# Designing an antibody Fv against a cold shock domain protein

The target is a cold shock domain-containing protein from Chloroflexota: MHEYRDRTSECQRCGIPFIWTAGEQRAAGGIEPTRRLCPACAQLLPAVSRERGLVKWYNLRRGYGFISRSTGEDLFFHRDALPADAGAIEPNLLLEYGIEHTAKGPQANQIRVLT

The starting Fv, with heavy (H:) and light (L:) chains each numbered sequentially: VH: EVQLQESGPSLVKPSQTLSLTCSVTGDSINLDLWSWIRKFPGNKLEYMGYINYDGKTVYHPSLKSRISITRDTSKNQHYLQLSSVTTEDTATYYCANLYTFYWGEGTLVTVSA VL: DIVLTQSPATLSVTPGDSVSLSCRASQSVSRYLHWYQQKSHESPRLLIKYASSRVSGIPSRFSGSGSGTDFTLSINSVETEDFGMYFCQQDRRAPLTFGGGTKLEIK

Predicted structure:
Amino acid sequence: MHEYRDRTSECQRCGIPFIWTAGEQRAAGGIEPTRRLCPACAQLLPAVSRERGLVKWYNLRRGYGFISRSTGEDLFFHRDALPADAGAIEPNLLLEYGIEHTAKGPQANQIRVLT
Amino acid sequence: EVQLQESGPSLVKPSQTLSLTCSVTGDSINLDLWSWIRKFPGNKLEYMGYINYDGKTVYHPSLKSRISITRDTSKNQHYLQLSSVTTEDTATYYCANLYTFYWGEGTLVTVSA
Amino acid sequence: DIVLTQSPATLSVTPGDSVSLSCRASQSVSRYLHWYQQKSHESPRLLIKYASSRVSGIPSRFSGSGSGTDFTLSINSVETEDFGMYFCQQDRRAPLTFGGGTKLEIK
């Protein structure tokens, strides 16, 4: 059982204290964001679209894989985008992720394993 | 083990089309990005472009009018065509996999009359 | 295009020295910065991906740090097999670009 508890943090933009809930911590795999923002200041950022998709395949030796998406091209992900406590990555595992557009095309980031 | 090997002519005349093949052995590759990179005399590296698994291409803007990258996934090969070459296109040409970061051995292509 | 400026251009050292190689991007590439080693008559070899992630099989004396615009490749206790060229490369924004390289040579 992972021990997550609500934490008080300070917004790096406005300085107002806010709560980083245990649920939000669990969803992020315990990984703190690079910029801690309160909910109001986070809404000033460009919207970050998150998707859900199924692992198509993952190659442990090479450290990358692809996510099957219902309406788009398969989406590349690298091992470094997986949460530190991710278990075995097998075909048909359900993932939630953001998409970062790079010179090599889109790739998944901030991946969370669902279930 | 996975290996990438470039092949094609080592000498090409100005105004001709340079054509190179990248052969991949040691693994079946269906979902990768396949690229060409060249190294000029003086150690300057230039990324030329890639083809993705859907067959879509992305080219360096300076080469877009004369470059074509294609592939045959059943042969595990991808191809470079560079038209209207000049002596400034003399370089060592590498193929590379942009997901695994593996490079081929490189092949020197000299453009001269 | 994103310009990657590597410094110094040449670094002359004695085996056993520790060194740092710099790569500066003209605009942020976030963590999408990779380091290669290229020895004479060989193809480039990936050392560090995504700024700091050492590739499997690369000796632990190699490490990378930085994000955004300023990146460093560190080599603790240089060995004779480490001499050669080192390139940084970004794939955050098209076109993909390389730095001009740093030559690591024996003093």

Every structure and every effect on binding described here is a computed prediction, not a measurement.

## The CDR1 and CDR2 loops

What happens when the starting design receives H:Asp27Ser, H:Tyr50Gln, L:Tyr32Ser and L:Tyr50Asp? H:Asp27 forms a salt bridge with target Arg62, and H:Tyr50 grazes Ala103 and Lys104. L:Tyr32 hydrogen-bonds to target Glu100 and Gln107 and rests against Glu100 and Thr102, while L:Tyr50 lies against His78. (Unprefixed residues are always the target's.)

Prediction: The variant scores below the starting design, which remains the template, meaning the best design so far. It cannot be placed reliably, perhaps because so much aromatic surface is lost at once.

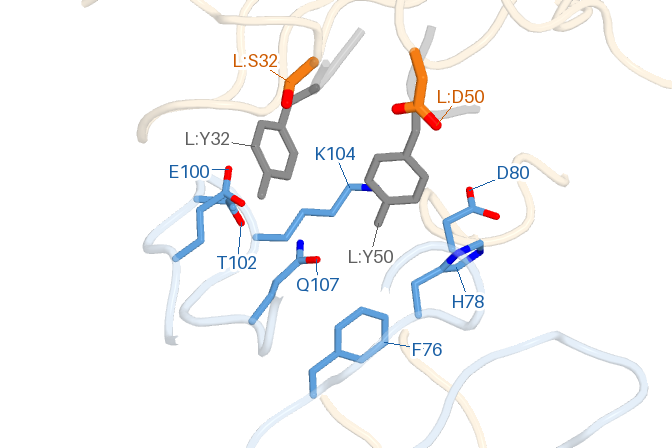
L:Tyr32Ser and L:Tyr50Asp near target His78, Glu100 and Gln107, with old side chains gray, new ones orange and target residues blue. These views use one predicted model apiece and draw its polar contacts as dashes; the text counts only contacts that most of the models share.

How do H:Tyr50Asp and L:Tyr32Leu fare? The heavy-chain tyrosine skims the Ala103–Lys104 loop, and the light-chain one meets Glu100, Thr102 and Gln107.

Prediction: Affinity is expected to fall, so the template stays. The pose is uncertain. Leucine cannot supply tyrosine's hydrogen bonds, though either substitution could be responsible.

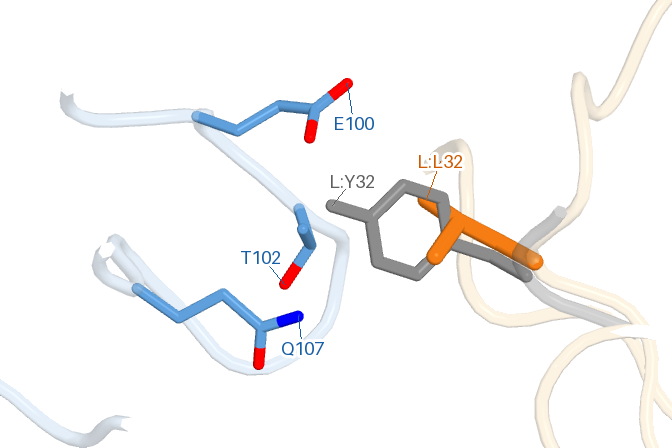
L:Tyr32Leu laid onto the template's pose, with target Glu100, Thr102 and Gln107.

What about H:Leu31Ile, H:Tyr50Asp, H:Tyr53Gln and L:Asp91Ser? H:Leu31 has no lasting contact, H:Tyr50 grazes Ala103 and Lys104, and H:Tyr53 brushes Phe66. L:Asp91 forms a salt bridge with Lys104 and a backbone hydrogen bond with Ala103.

Prediction: The set is predicted to impair binding and is dropped. No dependable pose emerges; losing a counter-charge for Lys104 may contribute.

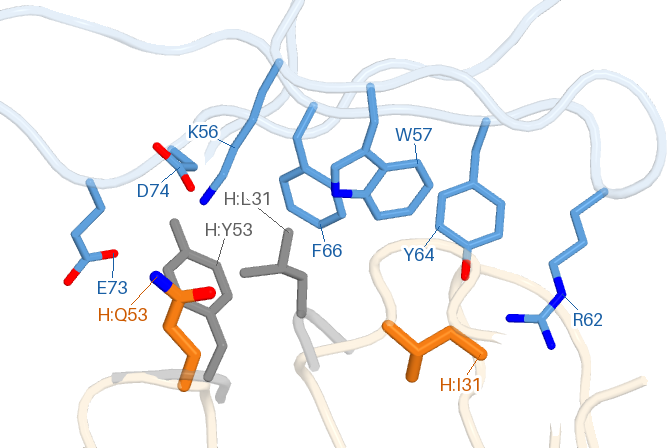
H:Tyr53Gln and H:Leu31Ile laid onto the template's pose, with target Trp57, Tyr64 and Phe66.

How does the interface respond to H:Ile29Leu, H:Leu31Asp, H:Tyr50His and H:Tyr99Trp? Of the old residues, only H:Tyr99 in CDR-H3 makes substantial contact, against Tyr64 and Phe76.

Prediction: The predicted effect is negative, and the template is kept. Tryptophan might be too bulky here, but an unsettled pose leaves the cause open.

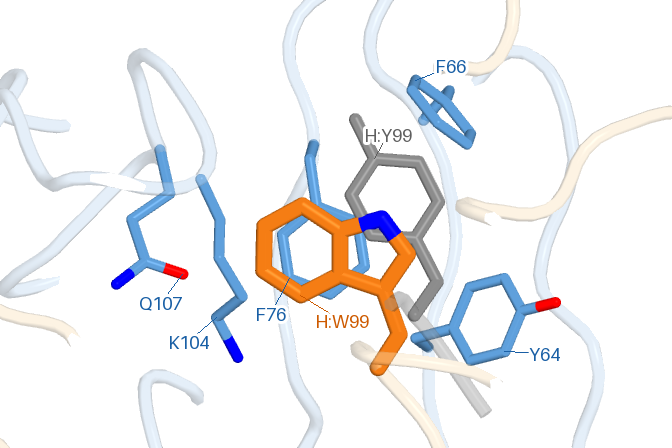
H:Tyr99Trp with target Tyr64, Phe66 and Phe76.

What do H:Leu33Glu and H:Tyr53Gly do? The leucine lies against Lys104, and the tyrosine just reaches Phe66.

Prediction: This pair also scores below the template and is set aside. The model finds no convincing arrangement. Glutamate could attract the lysine, but lost nonpolar surface may outweigh that.

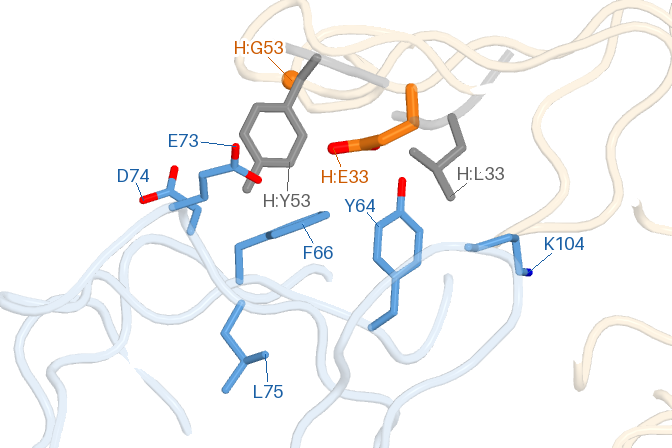
H:Leu33Glu and H:Tyr53Gly with target Phe66 and Lys104.

## The CDR3 loops and their neighbors

What follows from H:Leu98Glu, L:Tyr32His, L:Arg92Lys and L:Ala94Ser? H:Leu98 touches Lys104 and hydrogen-bonds to it through the backbone. L:Tyr32 meets Glu100, Thr102 and Gln107. L:Arg92 hydrogen-bonds to the backbone of His101 and Ala103, and L:Ala94 rests on Ala103.

Prediction: Predicted affinity rises, and all four substitutions enter the template. H:Glu98 and L:Lys92 keep their predecessors' contacts while adding salt bridges to Lys104 and target Glu100, respectively. L:His32 gives up Gln107, L:Ser94 only skims Ala103, and H:Tyr50 gains a hydrogen bond to the Ala103 backbone. Charge pairing is a plausible reason, though no substitution is isolated.

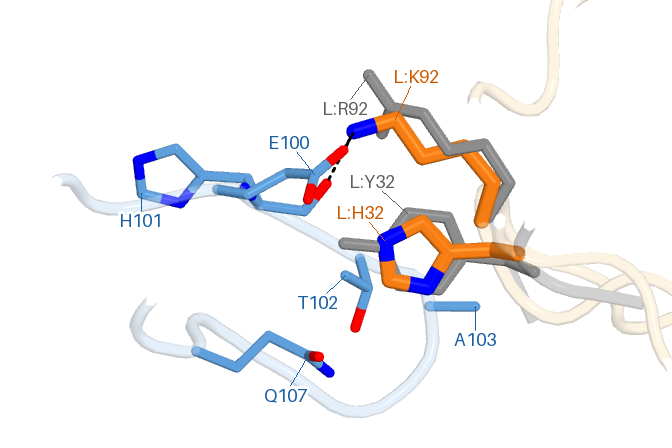
L:Tyr32His and L:Arg92Lys with target Glu100, His101, Thr102 and Ala103.

How do H:Tyr99Val and L:Ser53Arg compare? H:Tyr99 now sits against Tyr64, Phe66 and Phe76, while L:Ser53 hardly reaches Asp80.

Prediction: The variant scores far below the template and is discarded. Its placement is unreliable; valine is probably too short to span the aromatic patch.

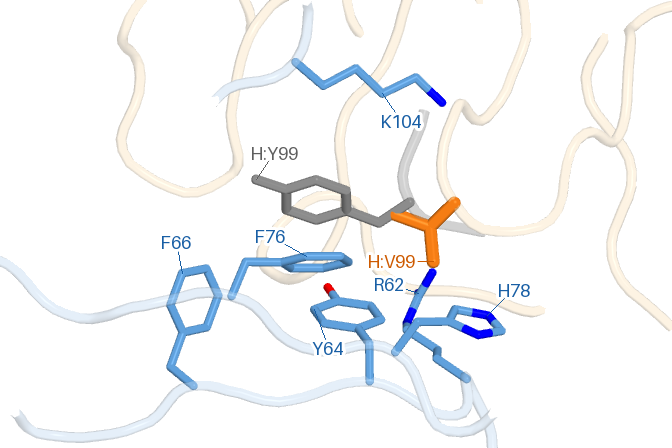
H:Tyr99Val with target Tyr64, Phe66 and Phe76.

What comes of H:Leu31Ile, H:Asp32Phe, H:Tyr50Glu and L:Lys92Leu? H:Leu31 now touches Trp57, and H:Asp32 brushes Tyr64. H:Tyr50 and L:Lys92 both hydrogen-bond to the Ala103 backbone, and the lysine also pairs with target Glu100.

Prediction: Predicted affinity falls sharply, leaving the template unchanged. No trustworthy pose is found. Leucine cannot keep the salt bridge, which may be part of the cost.

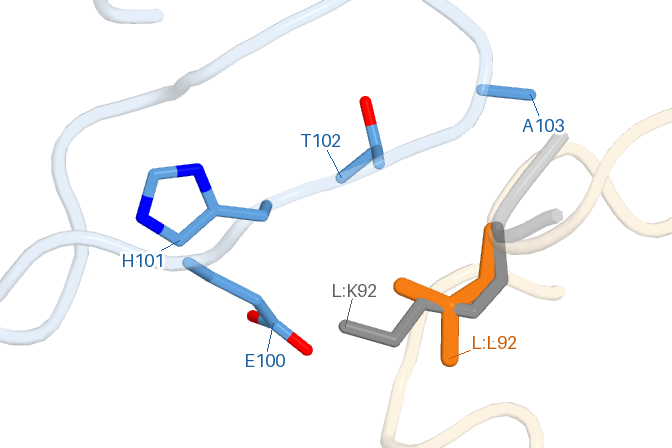
L:Lys92Leu with target Glu100, His101, Thr102 and Ala103.

What is the effect of H:Asp54Asn, H:Thr100Glu, H:Phe101Asp and L:Ser30Lys? H:Asp54 has no steady partner, and H:Thr100 lies against Arg62 and Tyr64. H:Phe101 grazes Lys104, as L:Ser30 does target Glu100.

Prediction: The predicted effect is strongly positive, and this variant becomes the template. H:Asn54 hydrogen-bonds to Glu73, H:Glu100 forms a salt bridge with Arg62 and a hydrogen bond with Tyr64, and L:Lys30 pairs with target Glu100. H:Asp101 has no lasting contact. Elsewhere, H:Tyr102 bonds to Arg62, L:Arg31 to Asp80 and L:Tyr50 to Gln107, while H:Glu98 loses its backbone bond to Lys104. Better charge matching across the site likely explains the shared gain.

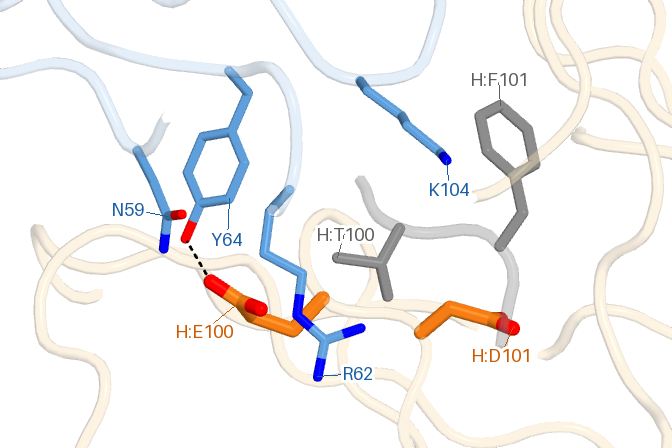
H:Thr100Glu and H:Phe101Asp with target Arg62, Tyr64 and Lys104.

## Around Trp57 and Phe66

Where do H:Leu31Ala, H:Tyr53His, H:Glu100Ile and L:Tyr50Ile lead? H:Leu31 covers Trp57 and Phe66, and H:Tyr53 touches Phe66 and hydrogen-bonds to the Asp74 backbone. H:Glu100 engages Arg62 and Tyr64, and L:Tyr50 meets His78, Asp80 and Gln107.

Prediction: They are predicted to impair binding and are not kept. H:Ala31 retains Trp57 and adds a backbone bond to Tyr64, while H:His53 retains only Phe66. H:Ile100 stays in contact but without polar bonds, and L:Ile50 disengages. Those last two losses seem to outweigh new salt bridges from H:Asp27 to Arg61 and Arg62.

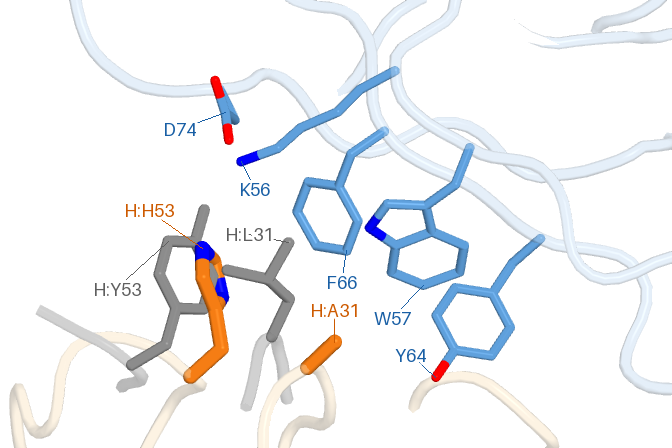
H:Leu31Ala and H:Tyr53His with target Trp57, Phe66 and Asp74.

What if the template takes H:Leu31Phe, H:Tyr50Asn, H:Glu98Leu and H:Tyr99Arg? H:Leu31 and H:Tyr99 cover the target's aromatic patch, while H:Tyr50 and H:Glu98 both contact Lys104.

Prediction: A large fall in affinity is computed, so the template stands. The complex cannot be modelled with confidence. Removing a salt bridge and putting a charge against aromatic rings could both hurt.

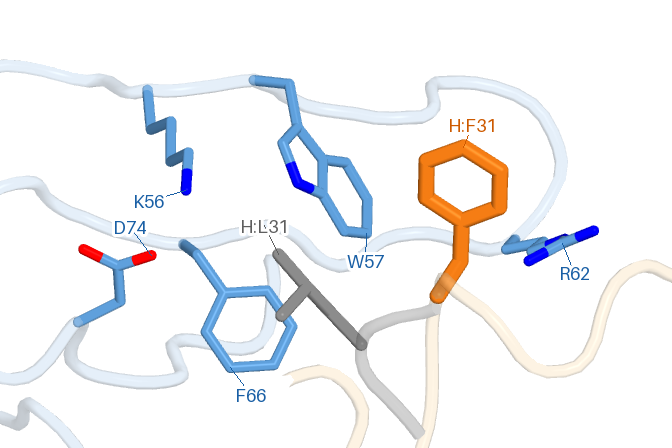
H:Leu31Phe with target Trp57, Arg62 and Phe66.

How do H:Tyr53Phe and L:Leu96Ile fare? The tyrosine contacts Phe66 and the Asp74 backbone, and the leucine rests against Ala103 and Lys104.

Prediction: The pair scores above the template, and both are carried forward. H:Phe53 keeps Phe66 without the hydrogen bond, and L:Ile96 keeps the same partners. The contacts do not explain the gain.

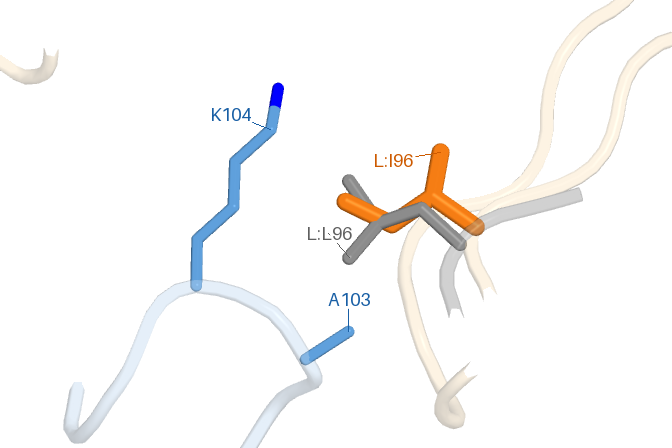
L:Leu96Ile with target Ala103 and Lys104.

## The His78–Asp80 patch and Lys104

What do L:Tyr50Trp and L:Ser53Leu bring? L:Tyr50 lies against His78 and Asp80 and hydrogen-bonds to Gln107; L:Ser53 skims His78 and Arg79.

Prediction: Predicted affinity falls steeply, and neither is adopted. L:Trp50 touches the same residues but hydrogen-bonds to His78 instead, and L:Leu53 settles against His78 and Arg79. L:Arg54 loses its backbone bond to Arg79. The added bulk may fit this polar patch poorly.

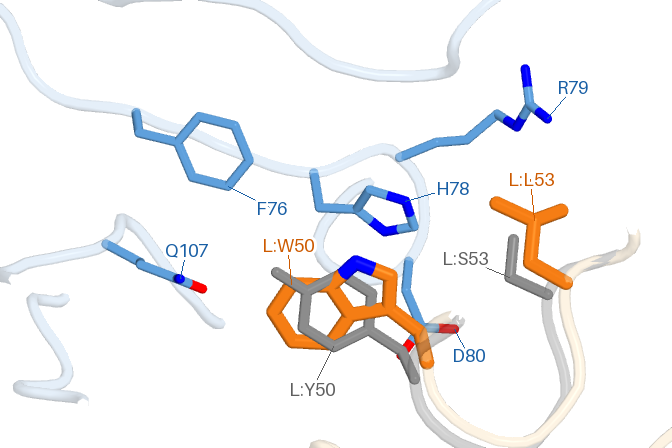
L:Tyr50Trp and L:Ser53Leu with target His78, Arg79, Asp80 and Gln107.

What happens with H:Tyr50Phe, H:Glu98Arg, H:Glu100Leu and L:Tyr50Glu? H:Tyr50 bonds to the Ala103 backbone, H:Glu98 to Lys104, H:Glu100 to Arg62 and Tyr64, and L:Tyr50 to Gln107.

Prediction: The variant scores well below the template and is dropped. The pose shifts. H:Phe50 still touches Lys104 but lacks the hydrogen bond, H:Arg98 meets Phe76 and trades the salt bridge for a backbone bond, and H:Leu100 and L:Glu50 lose steady contact. Replacing acid with base beside Lys104 is one likely cost.

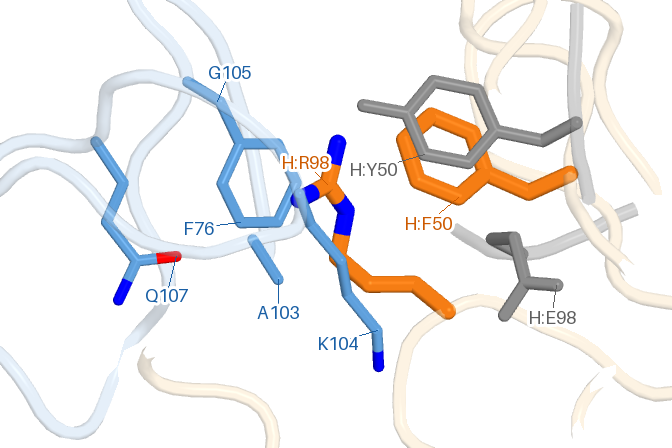
H:Tyr50Phe and H:Glu98Arg with target Phe76, Ala103 and Lys104.

And H:Leu33Ile, L:Tyr50Val, L:Gln89Asp and L:Asp91Ser? L:Tyr50 covers His78 and Asp80. The others surround Lys104: H:Leu33 against it, L:Gln89 just in reach and L:Asp91 in a salt bridge.

Prediction: These are predicted to impair binding severely, so the template holds. In a shifted pose, H:Ile33, L:Val50 and L:Asp89 have no stable partners. L:Ser91 keeps the backbone bond to Ala103 but not the salt bridge, suggesting that the acid's exact position matters.

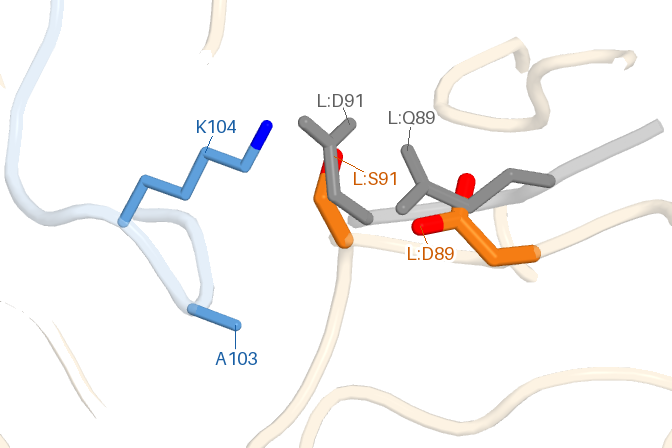
L:Asp91Ser and L:Gln89Asp with target Ala103 and Lys104.

## CDR-H3 and CDR-L2

How does the template take H:Phe53Leu, H:Tyr99Gly, H:Tyr102His and L:Ser56Asp? H:Phe53 touches Phe66, H:Tyr99 spans Tyr64, Phe66 and Phe76, H:Tyr102 hydrogen-bonds to Arg62, and L:Ser56 rests against Arg61.

Prediction: The predicted effect is negative, and none is retained. H:Leu53 keeps Phe66 and L:Asp56 gains a salt bridge with Arg61, but H:Gly99 only brushes Arg62 and Tyr64, and H:His102 disengages. The new charge pair apparently cannot repay the lost tyrosine contacts.

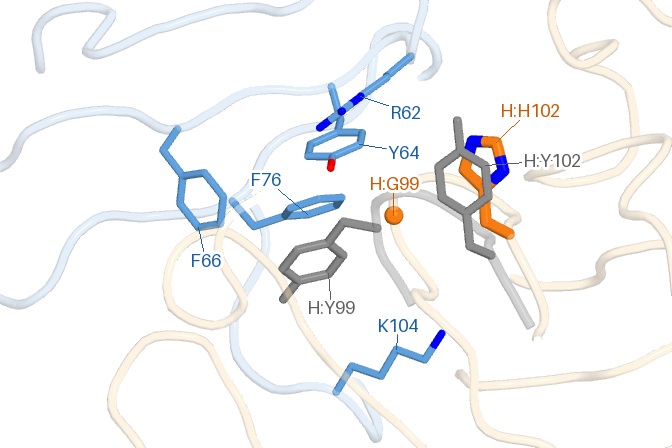
H:Tyr99Gly and H:Tyr102His with target Arg62, Tyr64, Phe66 and Phe76.

What results from H:Asn54Tyr, H:Tyr99Leu, H:Glu100His and L:Ser53Lys? H:Asn54 bonds to Glu73, H:Tyr99 covers the aromatic patch, H:Glu100 bonds to Arg62 and Tyr64, and L:Ser53 grazes His78 and Arg79.

Prediction: Predicted affinity falls a long way, and the template is unchanged. The Fv shifts, with H:Tyr54 reaching Trp57, Phe66 and Asp74. H:Leu99 loses Phe66, and H:His100 loses Tyr64. L:Lys53 pairs with Asp80, but the salt bridges of L:Lys30 and L:Arg31 disappear, so the new contacts seem to come at the expense of established ones.

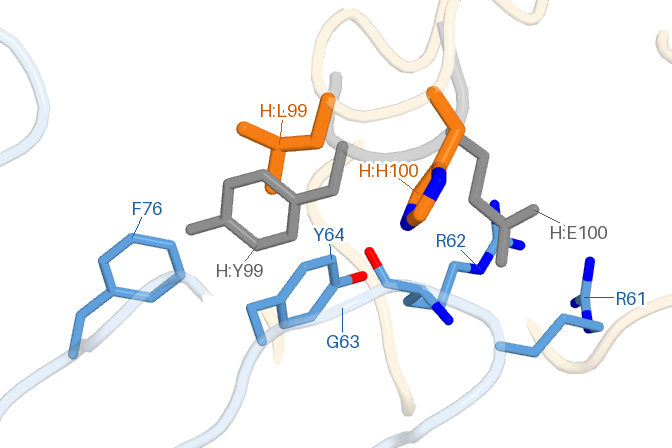
H:Glu100His and H:Tyr99Leu with target Arg62, Tyr64 and Phe76, the template laid onto the new pose.

What do L:Tyr50Asp and L:Ser94Thr do? The tyrosine meets His78, Asp80 and Gln107, while the serine skims Ala103.

Prediction: This variant scores far below the template and is not adopted. L:Thr94 still only skims Ala103. L:Asp50 loses the tyrosine's contacts and sits near Asp80, whose salt bridge with L:Arg31 disappears. Losing the ring and adding charge repulsion probably both contribute.

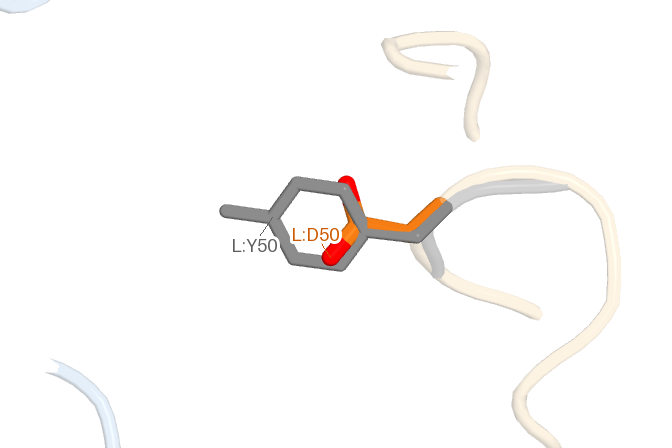
L:Tyr50Asp, with the template laid onto the new pose and no target residue close enough to be drawn.

## What this target wants

The best design is the template formed by adding H:Tyr53Phe and L:Leu96Ile to the two sets kept earlier. It has a confidently modelled interface and is predicted to bind far better than the start: VH: EVQLQESGPSLVKPSQTLSLTCSVTGDSINLDLWSWIRKFPGNKLEYMGYINFNGKTVYHPSLKSRISITRDTSKNQHYLQLSSVTTEDTATYYCANEYEDYWGEGTLVTVSA VL: DIVLTQSPATLSVTPGDSVSLSCRASQSVKRHLHWYQQKSHESPRLLIKYASSRVSGIPSRFSGSGSGTDFTLSINSVETEDFGMYFCQQDKRSPITFGGGTKLEIK

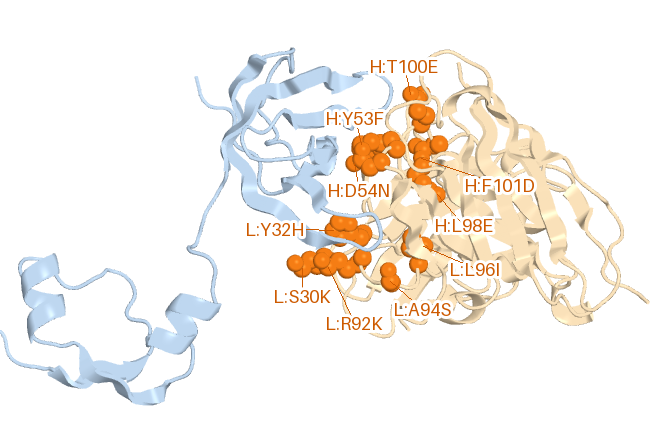
The final complex, with the target pale blue, the binder pale orange and side chains that differ from the start as orange spheres.

Because substitutions came in groups, the preferences at single positions are inferences. The predictions favor enclosing target Lys104 with the acids H:Glu98 and L:Asp91, supported by H:Leu33, H:Tyr50 and L:Ile96. Target Glu100 suits lysines at L:30 and L:92 alongside L:His32, and Asp80 suits L:Arg31. H:Glu100 and H:Tyr102 supply hydrogen bonds around Arg62 and Tyr64, and H:Asn54 supplies one to Glu73.

The aromatic patch of Trp57, Tyr64, Phe66 and Phe76 favors nonpolar and aromatic cover from H:Leu31, H:Phe53 and H:Tyr99. L:Tyr50 offers both a ring for His78 and a hydroxyl for Gln107.

Every variant replacing H:Tyr50, H:Tyr99 or L:Tyr50 scores below its template. The predictions therefore favor keeping those tyrosines and avoiding an acid beside Asp80, a base beside Lys104, or extra bulk against His78.